# Editing a nanobody against a bacterial SnoaL-like protein

The nanobody covered a mixed surface on its target, a bacterial SnoaL-like domain-containing protein. Strands supplied a patch of aromatic and aliphatic side chains along with several acidic ones, and a helix and nearby loops completed the site. Every structure and outcome described here reflects a computational prediction of the interface rather than an experiment.

Target sequence: MQTNKDILIRANEAVAAGRYEEFLSYCDDDSVWTFVGDEVLEGKVAIRSYMEKTYIEPPIFDVEQLVGEGDYVTAVGKITLTDAHKKSTVYDYCDIWRVKEGKLFTLKAFVIENK

Starting nanobody: AVQLQASGGGFVQPGGSLRLSCAASGFTLSRHPVGWFRQAPGKEREFVSAIDRSGDTTYYADSVKGRFTISRDNSKNTVYLQMNSLRAEDTATYYCARIPQLVPAVSVDESMYSVWGQGTQVTVSS

Computed backbone of the complex, before any changes:
Amino acid sequence: MQTNKDILIRANEAVAAGRYEEFLSYCDDDSVWTFVGDEVLEGKVAIRSYMEKTYIEPPIFDVEQLVGEGDYVTAVGKITLTDAHKKSTVYDYCDIWRVKEGKLFTLKAFVIENK
Amino acid sequence: AVQLQASGGGFVQPGGSLRLSCAASGFTLSRHPVGWFRQAPGKEREFVSAIDRSGDTTYYADSVKGRFTISRDNSKNTVYLQMNSLRAEDTATYYCARIPQLVPAVSVDESMYSVWGQGTQVTVSS
């Protein structure tokens, strides 16, 4: 039986491998991503566009903790993003996902650059 | 509330100077690339200048290169556009905008910008 944690793990494996359309197939059509203090993305078109602009290279996830309860899965750890000049920046992150009917439905993300 | 406030516009003679300010409230501007765009009546909005988060990398439209200087003062949560040697063709409403924190590039493409300031009018006439 596929758990909500398993759904997120497989979706993030797709993102980390650069298979972004496969990742989007795990998302509900009406998915909403909230980057707290930054941006809100509504629907797959906005999310796809954001991923194209942000993921110059596939992100590197270092998941320190994965917690599931009910419809929620929370991932905490580090994400590394690389810019067009091959410069990498490491962020601490907390992604709170809500899963609906086996699909990633909402994301509330806290993403902080520790310097 | 997340806001950008553009200010510093006015009337100036050809050859004159103005300094525009883009001040942020409700968020930390130092986490974001910032761009200036302008729109003259009846024309599409066009890129003017942009600056990365650190201030180390700047970009200019060819039409303003050598005359305009973009800078940032992160302690004041503000980005500036120093406009020198102004020409009649610089007459426009000037807008500042920022790129989302995680998007890793400064861009000339206005679709990359997610928060826009209200415009400030610059009028260059003899």
């Amino acid at each position: 039986m596929q758990t909500n944690k398993d759904i997120l793990i497989r979706a993030n494996e797709a993102v980390a491998a650069g298979r972004y359309e496969e990742f989007l197939s795990y998302c509900d059509d009406d998915s909403v991503w909230t980057f707290v203090g930054d941006e809100v993305l509504e629907g797959k078109v906005a999310i796809r566009s954001y991923m194209e602009k942000t993921y110059i290279e596939p992100p590197i996830f270092d998941v320190e903790q994965l917690v599931g309860e009910g419809d929620y899965v929370t991932a905490v750890g580090k994400i590394t993003l690389t810019d067009a000049h091959k410069k990498s920046t490491v962020y601490d992150y907390c992604d709170i996902w809500r899963v609906k009917e086996g699909k990633l439905f909402t994301l509330k993300a806290f993403v902080i650059e520790n310097k | 509330a997340v806001q950008l406030q553009a200010s510093g516009g006015g009337f100036v003679q050809p050859g004159g100077s103005l300094r525009l300010s883009c001040a942020a409230s409700g968020f930390t501007l130092s986490r974001h690339p910032v761009g200036w765009f302008r729109q003259a009546p009846g024309k599409e909005r066009e890129f003017v200048s942009a600056i990365d988060r650190s201030g180390d990398t700047t970009y200019y439209a060819d039409s303003v290169k050598g005359r305009f200087t973009i800078s940032r003062d992160n302690s004041k949560n503000t980005v500036y556009l120093q406009m020198n040697s102004l020409r009649a063709e610089d007459t426009a409403t000037y807008y500042c905008a920022r790129i989302p924190q995680l998007v890793p590039a400064v861009s000339v493409d206005e679709s990359m910008y997610s928060v826009w300031g209200q415009g400030t009018q610059v009028t260059v006439s003899s």

Numbering is sequential along each chain and follows no antibody scheme. At the start, most contacts came from the binder's CDR3. Its Leu102 lay against the target's hydrophobic patch, Arg98 and Ser114 engaged target Asp38 and Glu39, and Val103, Ser111 and Met112 met target Lys53 on the helix. From CDR2, Arg53 formed a salt bridge with target Glu113. Each trial edited the parent sequence, meaning the best design up to that point.

## The acidic strand and the hydrophobic patch

Trial 1 made the CDR3 edit Pro100Ser, and predicted affinity was lower. The proline had only grazed target Asp38, Glu39 and Tyr50, yet the serine variant could not be placed on the target with confidence. Proline restricts the backbone, so its contribution may have been to hold the loop in shape.

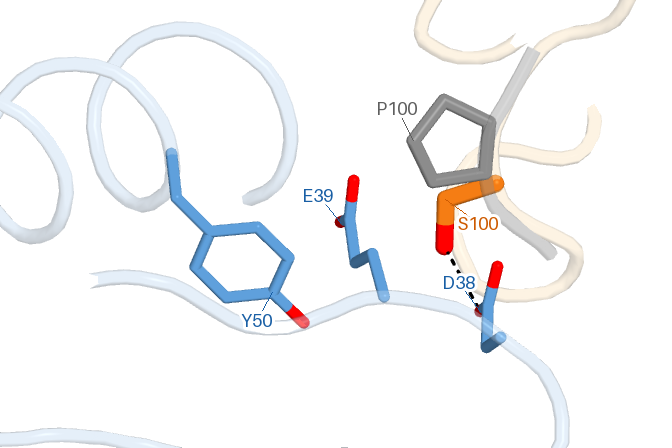
Pro100Ser is shown near target Asp38, Glu39 and Tyr50, with the old side chain in gray, the new one in orange and target residues in blue. Only one of the repeated predictions is pictured each time, with dashes for its possible hydrogen bonds; the discussion ignores those that don't recur across predictions.

In trial 2, Ser114Leu weakened the modelled interaction. The serine had donated a hydrogen bond to target Glu39, and no reliable binding geometry emerged with leucine. A larger, nonpolar side chain cannot make that bond and would probably be a poor neighbour for a carboxylate.

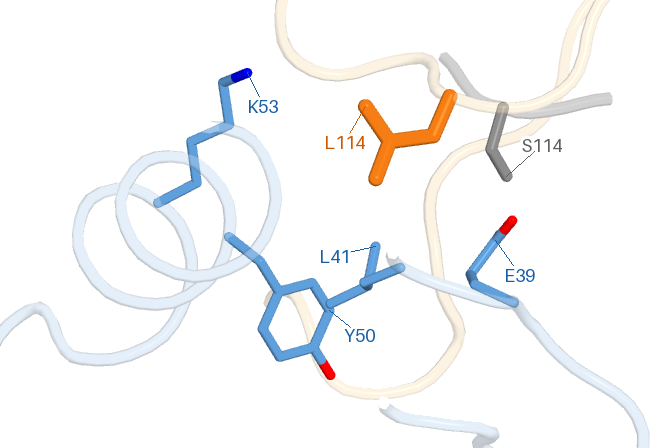
Ser114Leu is shown with target Glu39, Leu41, Tyr50 and Lys53.

Trial 3 combined Arg53Asn in CDR2 with Leu102Ile in CDR3, a pair expected to reduce affinity. Binder Arg53 had paired with target Glu113, while Leu102 had nestled against target Phe35, Leu81, Tyr91 and Val111. The edited complex was too uncertain to show new contacts. Losing the charge or reshaping the hydrophobic side chain could each have mattered, and this trial did not separate them.

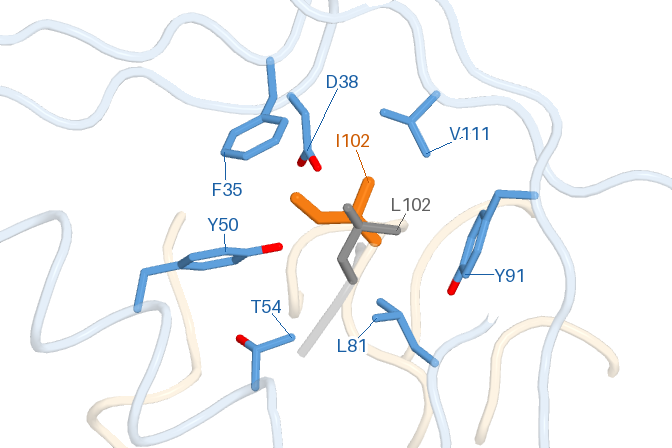
Leu102Ile is shown among target residues including Phe35, Leu81, Tyr91 and Val111.

With Arg98Phe and Ser114Lys together in trial 4, predicted affinity fell. Arg98 had formed a salt bridge with target Asp38 and a hydrogen bond to its backbone, neither of which a phenyl ring can supply. Lysine might in principle have paired with target Glu39, the serine's former partner, but no dependable arrangement was found, and neither edit could be blamed alone.

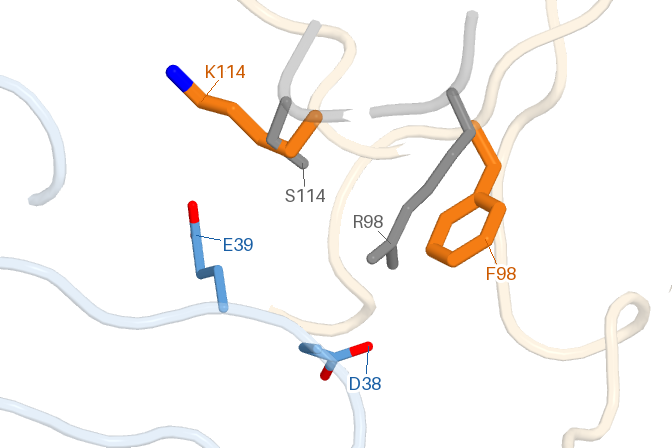
Arg98Phe and Ser114Lys are shown beside target Asp38 and Glu39.

Trial 5 tried Pro100Glu, and the modelled interaction got weaker, with the binder's position left unresolved. Glutamate would bring a negative charge near target Asp38 and Glu39, so repulsion was plausible. Since neutral serine had also fared poorly, however, loss of the proline ring was the simpler shared explanation. The starting design remained the parent sequence.

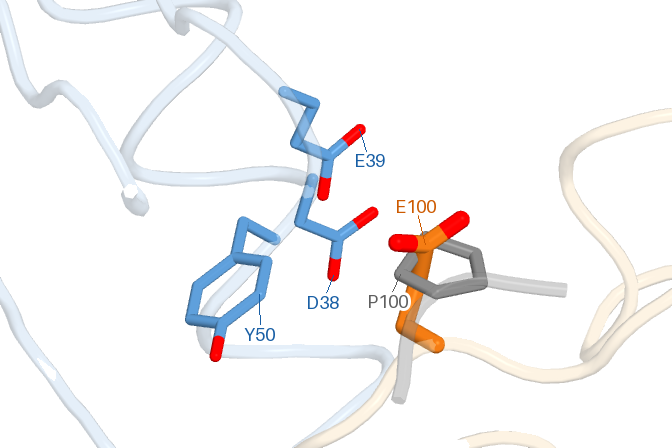
Pro100Glu is shown with target Asp38, Glu39 and Tyr50.

## CDR1 and the middle of CDR3

Trial 6 paired Leu29Ile in CDR1 with Pro104Arg in CDR3, and predicted affinity was much higher. Position 29 had no persistent target contact before or after. Pro104 had rested against target Thr54, Ile56 and Asp83, whereas the arginine lay along target Thr89 and hydrogen-bonded to Tyr91. Elsewhere, binder Arg98 gained a salt bridge with target Glu39. The contacts suggested a role for arginine's reach and polar tip, although an indirect effect of Ile29 could not be excluded. Both edits entered the parent sequence.

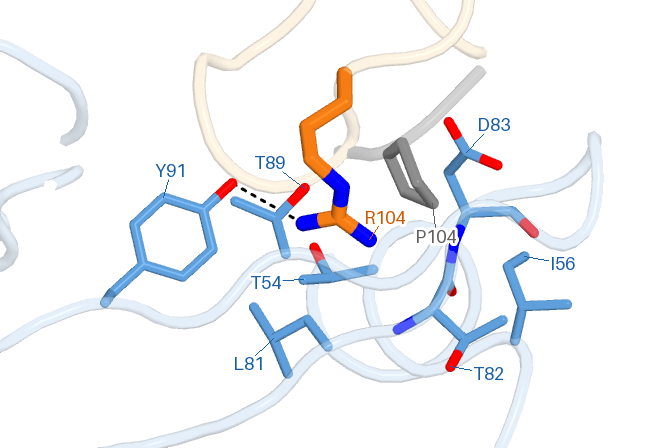
Pro104Arg is shown with target residues including Thr54, Ile56, Asp83, Thr89 and Tyr91.

His32Lys, the CDR1 edit of trial 7, was expected to reduce affinity sharply. The histidine had made only glancing contact with target Asp38, and the lysine variant had no trustworthy placement. These contacts did not explain so large a loss, especially for a positive charge introduced near an acid.

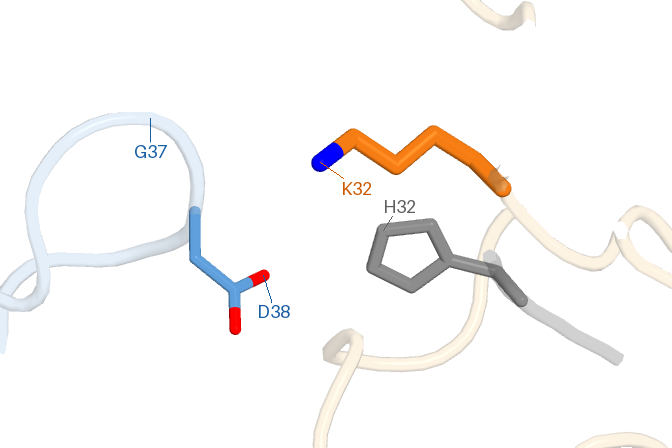
His32Lys is shown near target Gly37 and Asp38.

## CDR3 against the strands and helix

Trial 8 introduced Arg98His and Ser111Ile, and the modelled interaction became much weaker. In the parent sequence, Arg98 lay against target Asp38, bonded to its backbone and formed salt bridges with Asp38 and Glu39. Ser111 used its own backbone to hydrogen-bond with target Lys53. The variant's contacts could not be established. Histidine, shorter and mostly neutral, seemed unlikely to sustain the arginine's network, but the bulkier residue at 111 may also have contributed.

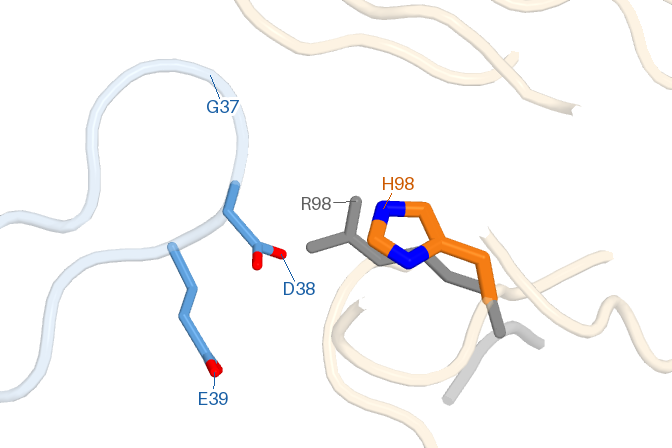
Arg98His is shown with target Gly37, Asp38 and Glu39.

In trial 9, Leu102Ile alone left predicted affinity far lower. Leucine's fit against target Phe35, Leu81, Tyr91 and Val111 gave way to an ill-defined complex. Isoleucine has the same size and similar hydrophobicity but branches closer to the backbone, so this position appeared to depend on leucine's particular shape.

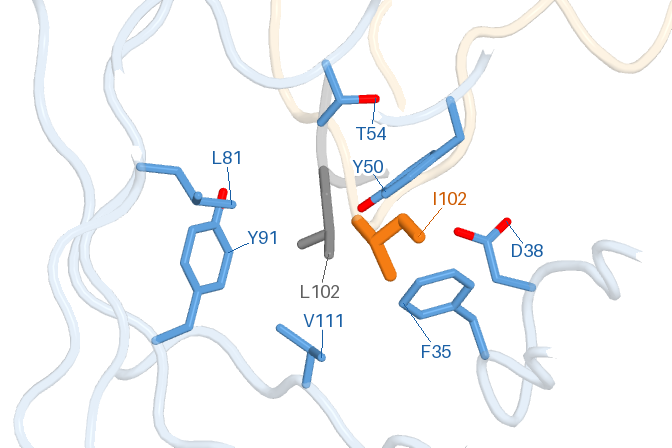
Leu102Ile is shown with target Phe35, Leu81, Tyr91, Val111 and their neighbours.

Arg98Leu followed in trial 10 and greatly weakened the modelled interaction, leaving no convincing binding mode. Leucine offers neither a charge nor a side-chain hydrogen bond to target Asp38 and Glu39. This single edit showed that the prediction depended on Arg98, consistent with the paired trials that had put phenylalanine or histidine there.

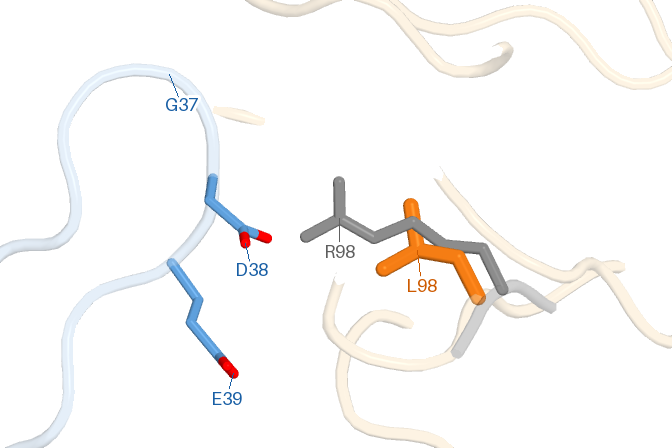
Arg98Leu is shown beside target Gly37, Asp38 and Glu39.

## Around the target's His85 loop

Trial 11 made the CDR3 edit Ala105Lys, and predicted affinity dropped steeply. The alanine had sat against target Asp83. Although lysine could in principle pair with that acid, the variant did not settle into a credible complex. There may have been room for only a small side chain.

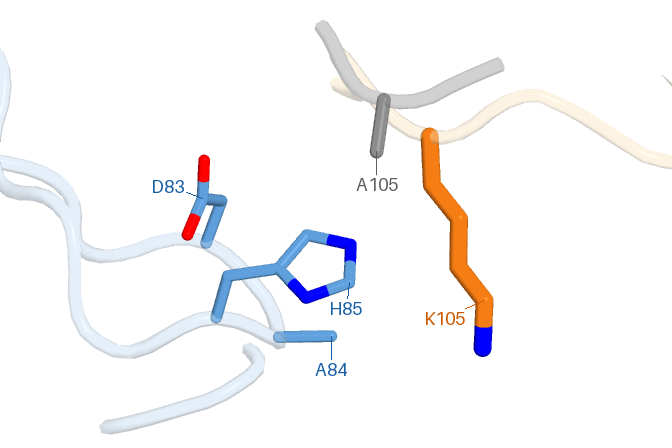
Ala105Lys is shown with target Asp83, Ala84 and His85.

The edit in trial 12, Arg104Leu, was expected to reduce affinity. Leucine leaned on target Leu81 and Asp83, giving up the arginine's contact with target Thr89 and its hydrogen bond to Tyr91. The new packing apparently did not repay what was lost.

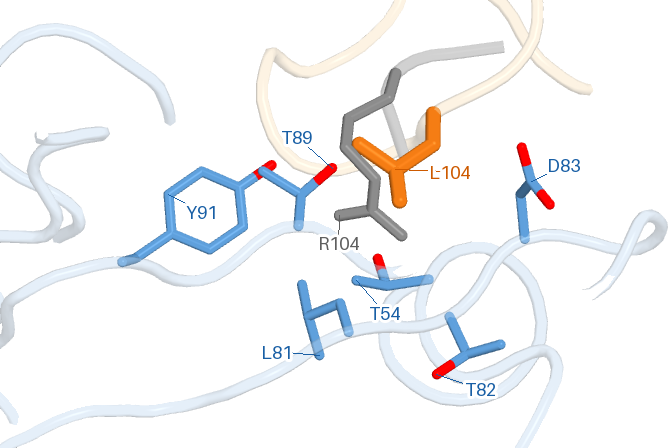
Arg104Leu is shown with target residues including Leu81, Asp83, Thr89 and Tyr91.

With Val106Tyr in trial 13, the modelled interaction was weaker. This CDR3 valine had scarcely reached target His85, while tyrosine packed against it. The added contact did not explain the outcome, though a large ring might have carried a cost in loop conformation. The parent sequence was still that of trial 6.

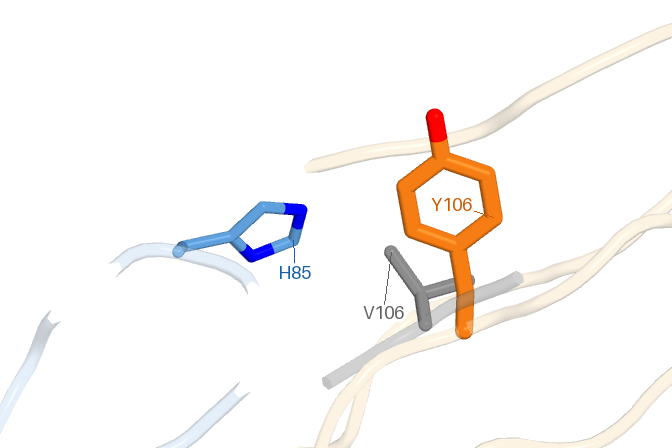
Val106Tyr is shown next to target His85.

## CDR3 between the helix and the hydrophobic patch

Trial 14 tested Val103Thr, and predicted affinity was higher. Valine had rested on target Lys53 and Thr54 in the helix. Threonine no longer packed against Lys53, but it stayed against Thr54 and added a hydrogen bond to it. The two side chains have nearly the same shape, so the gain probably came from offering a hydroxyl to a polar neighbour without adding bulk. The edit was carried forward.

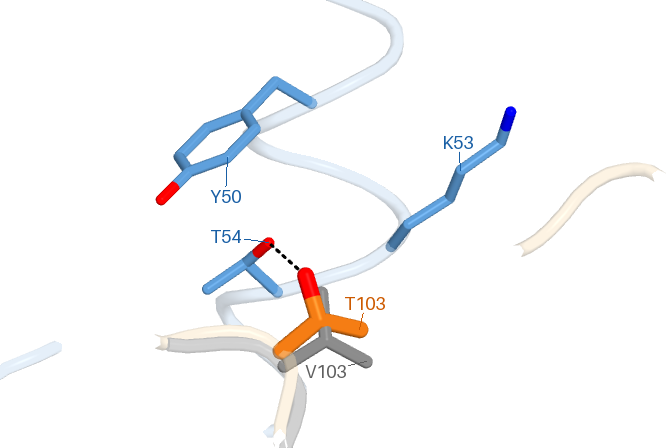
Val103Thr is shown with target Tyr50, Lys53 and Thr54.

In trial 15, Arg104Lys left predicted affinity essentially unchanged. In the updated parent sequence, Arg104 lay along target Thr89, hydrogen-bonded to Thr89 and Tyr91, and formed a salt bridge with Glu113. Lysine kept a hydrogen bond to Thr89 but packed and formed a salt bridge with target Asp83, close to the like charge of target Lys87. One set of polar contacts seemed to substitute for the other, and arginine was retained.

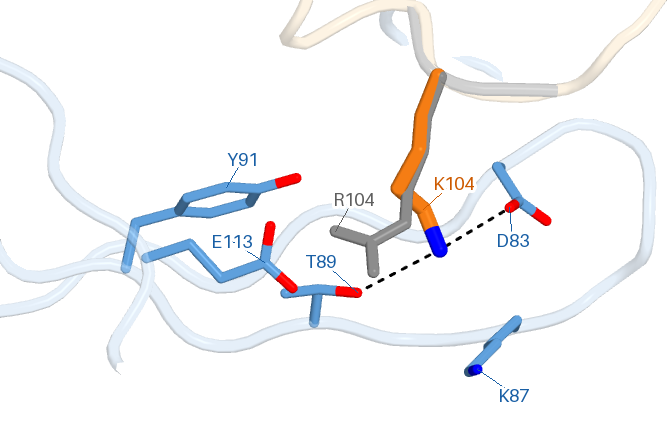
Arg104Lys is shown with target Asp83, Lys87, Thr89, Tyr91 and Glu113.

Trial 16 reversed the charge with Arg104Glu, which made the modelled interaction far weaker. No reliable complex remained to inspect, but glutamate would plausibly be repelled by target Asp83 and Glu113, the partners of lysine and arginine respectively. The series suggested a preference for positive charge here: lysine matched arginine, neutral leucine fell behind, and glutamate fell far behind.

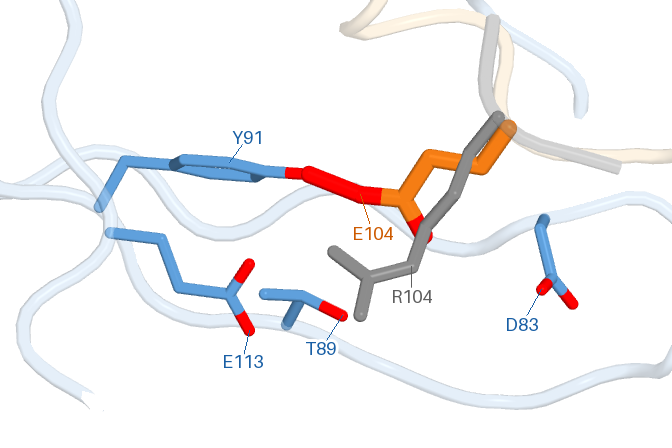
Arg104Glu is shown with target Asp83, Thr89, Tyr91 and Glu113.

Gln101Met, in trial 17, was expected to enhance affinity. Glutamine's hydrogen bond to the backbone of target Val111 disappeared, while the bond from the binder's backbone to target Asp38 persisted. Further along CDR3, the backbone of Val106 gained a hydrogen bond to target His85. Methionine may have suited the nearby hydrophobic surface or let the loop settle differently, but it showed no new contact of its own to account for the gain. The edit was kept.

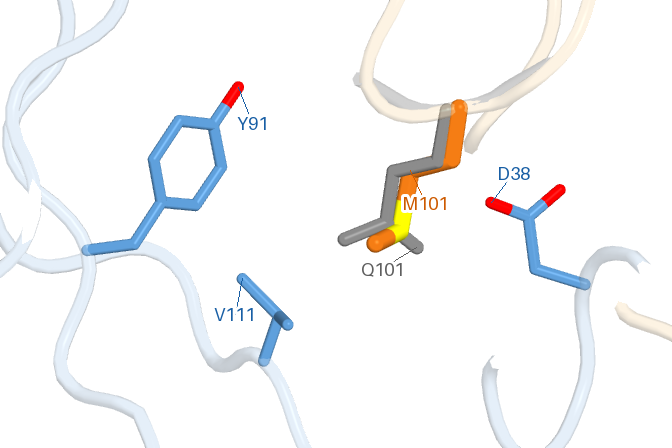
Gln101Met is shown with target Asp38, Tyr91 and Val111.

## The whole interface

The best design came from trial 17 and carried Leu29Ile, Gln101Met, Val103Thr and Pro104Arg. Its predicted affinity was much higher than that of the starting nanobody, and its interface was modelled with confidence.

Final nanobody: AVQLQASGGGFVQPGGSLRLSCAASGFTISRHPVGWFRQAPGKEREFVSAIDRSGDTTYYADSVKGRFTISRDNSKNTVYLQMNSLRAEDTATYYCARIPMLTRAVSVDESMYSVWGQGTQVTVSS

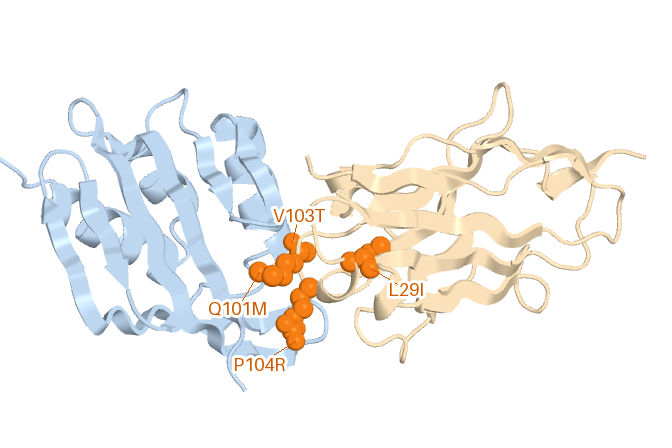
The final complex is shown with the target in pale blue, the binder in pale orange and the side chains changed by Leu29Ile, Gln101Met, Val103Thr and Pro104Arg as orange spheres.

The predictions favored a CDR3 that combined a precise hydrophobic fit with well-placed positive charges. On the binder, that meant leucine at 102 against target Phe35, Leu81, Tyr91 and Val111, arginine at 98 for target Asp38 and Glu39, and arginine or lysine at 104 within reach of target Glu113 or Asp83. Small hydroxyl side chains suited positions 103 and 114, facing target Thr54 and Glu39 respectively. Proline at 100, methionine at 101 and alanine at 105 were preferred over the alternatives tried. Binder Arg53 kept its salt bridge with target Glu113, though its contribution, like that of Ile29, was never isolated.

The predictions disfavored acidic residues at binder positions 100 and 104, replacement of Arg98, and even the conservative change to isoleucine at 102. They also argued against the bulkier side chains tried at 105, 106 and 114. A nearby acid was not reason enough to add lysine, as positions 32 and 105 showed: added positive charge was favored at 104, where the side chain could reach its partners.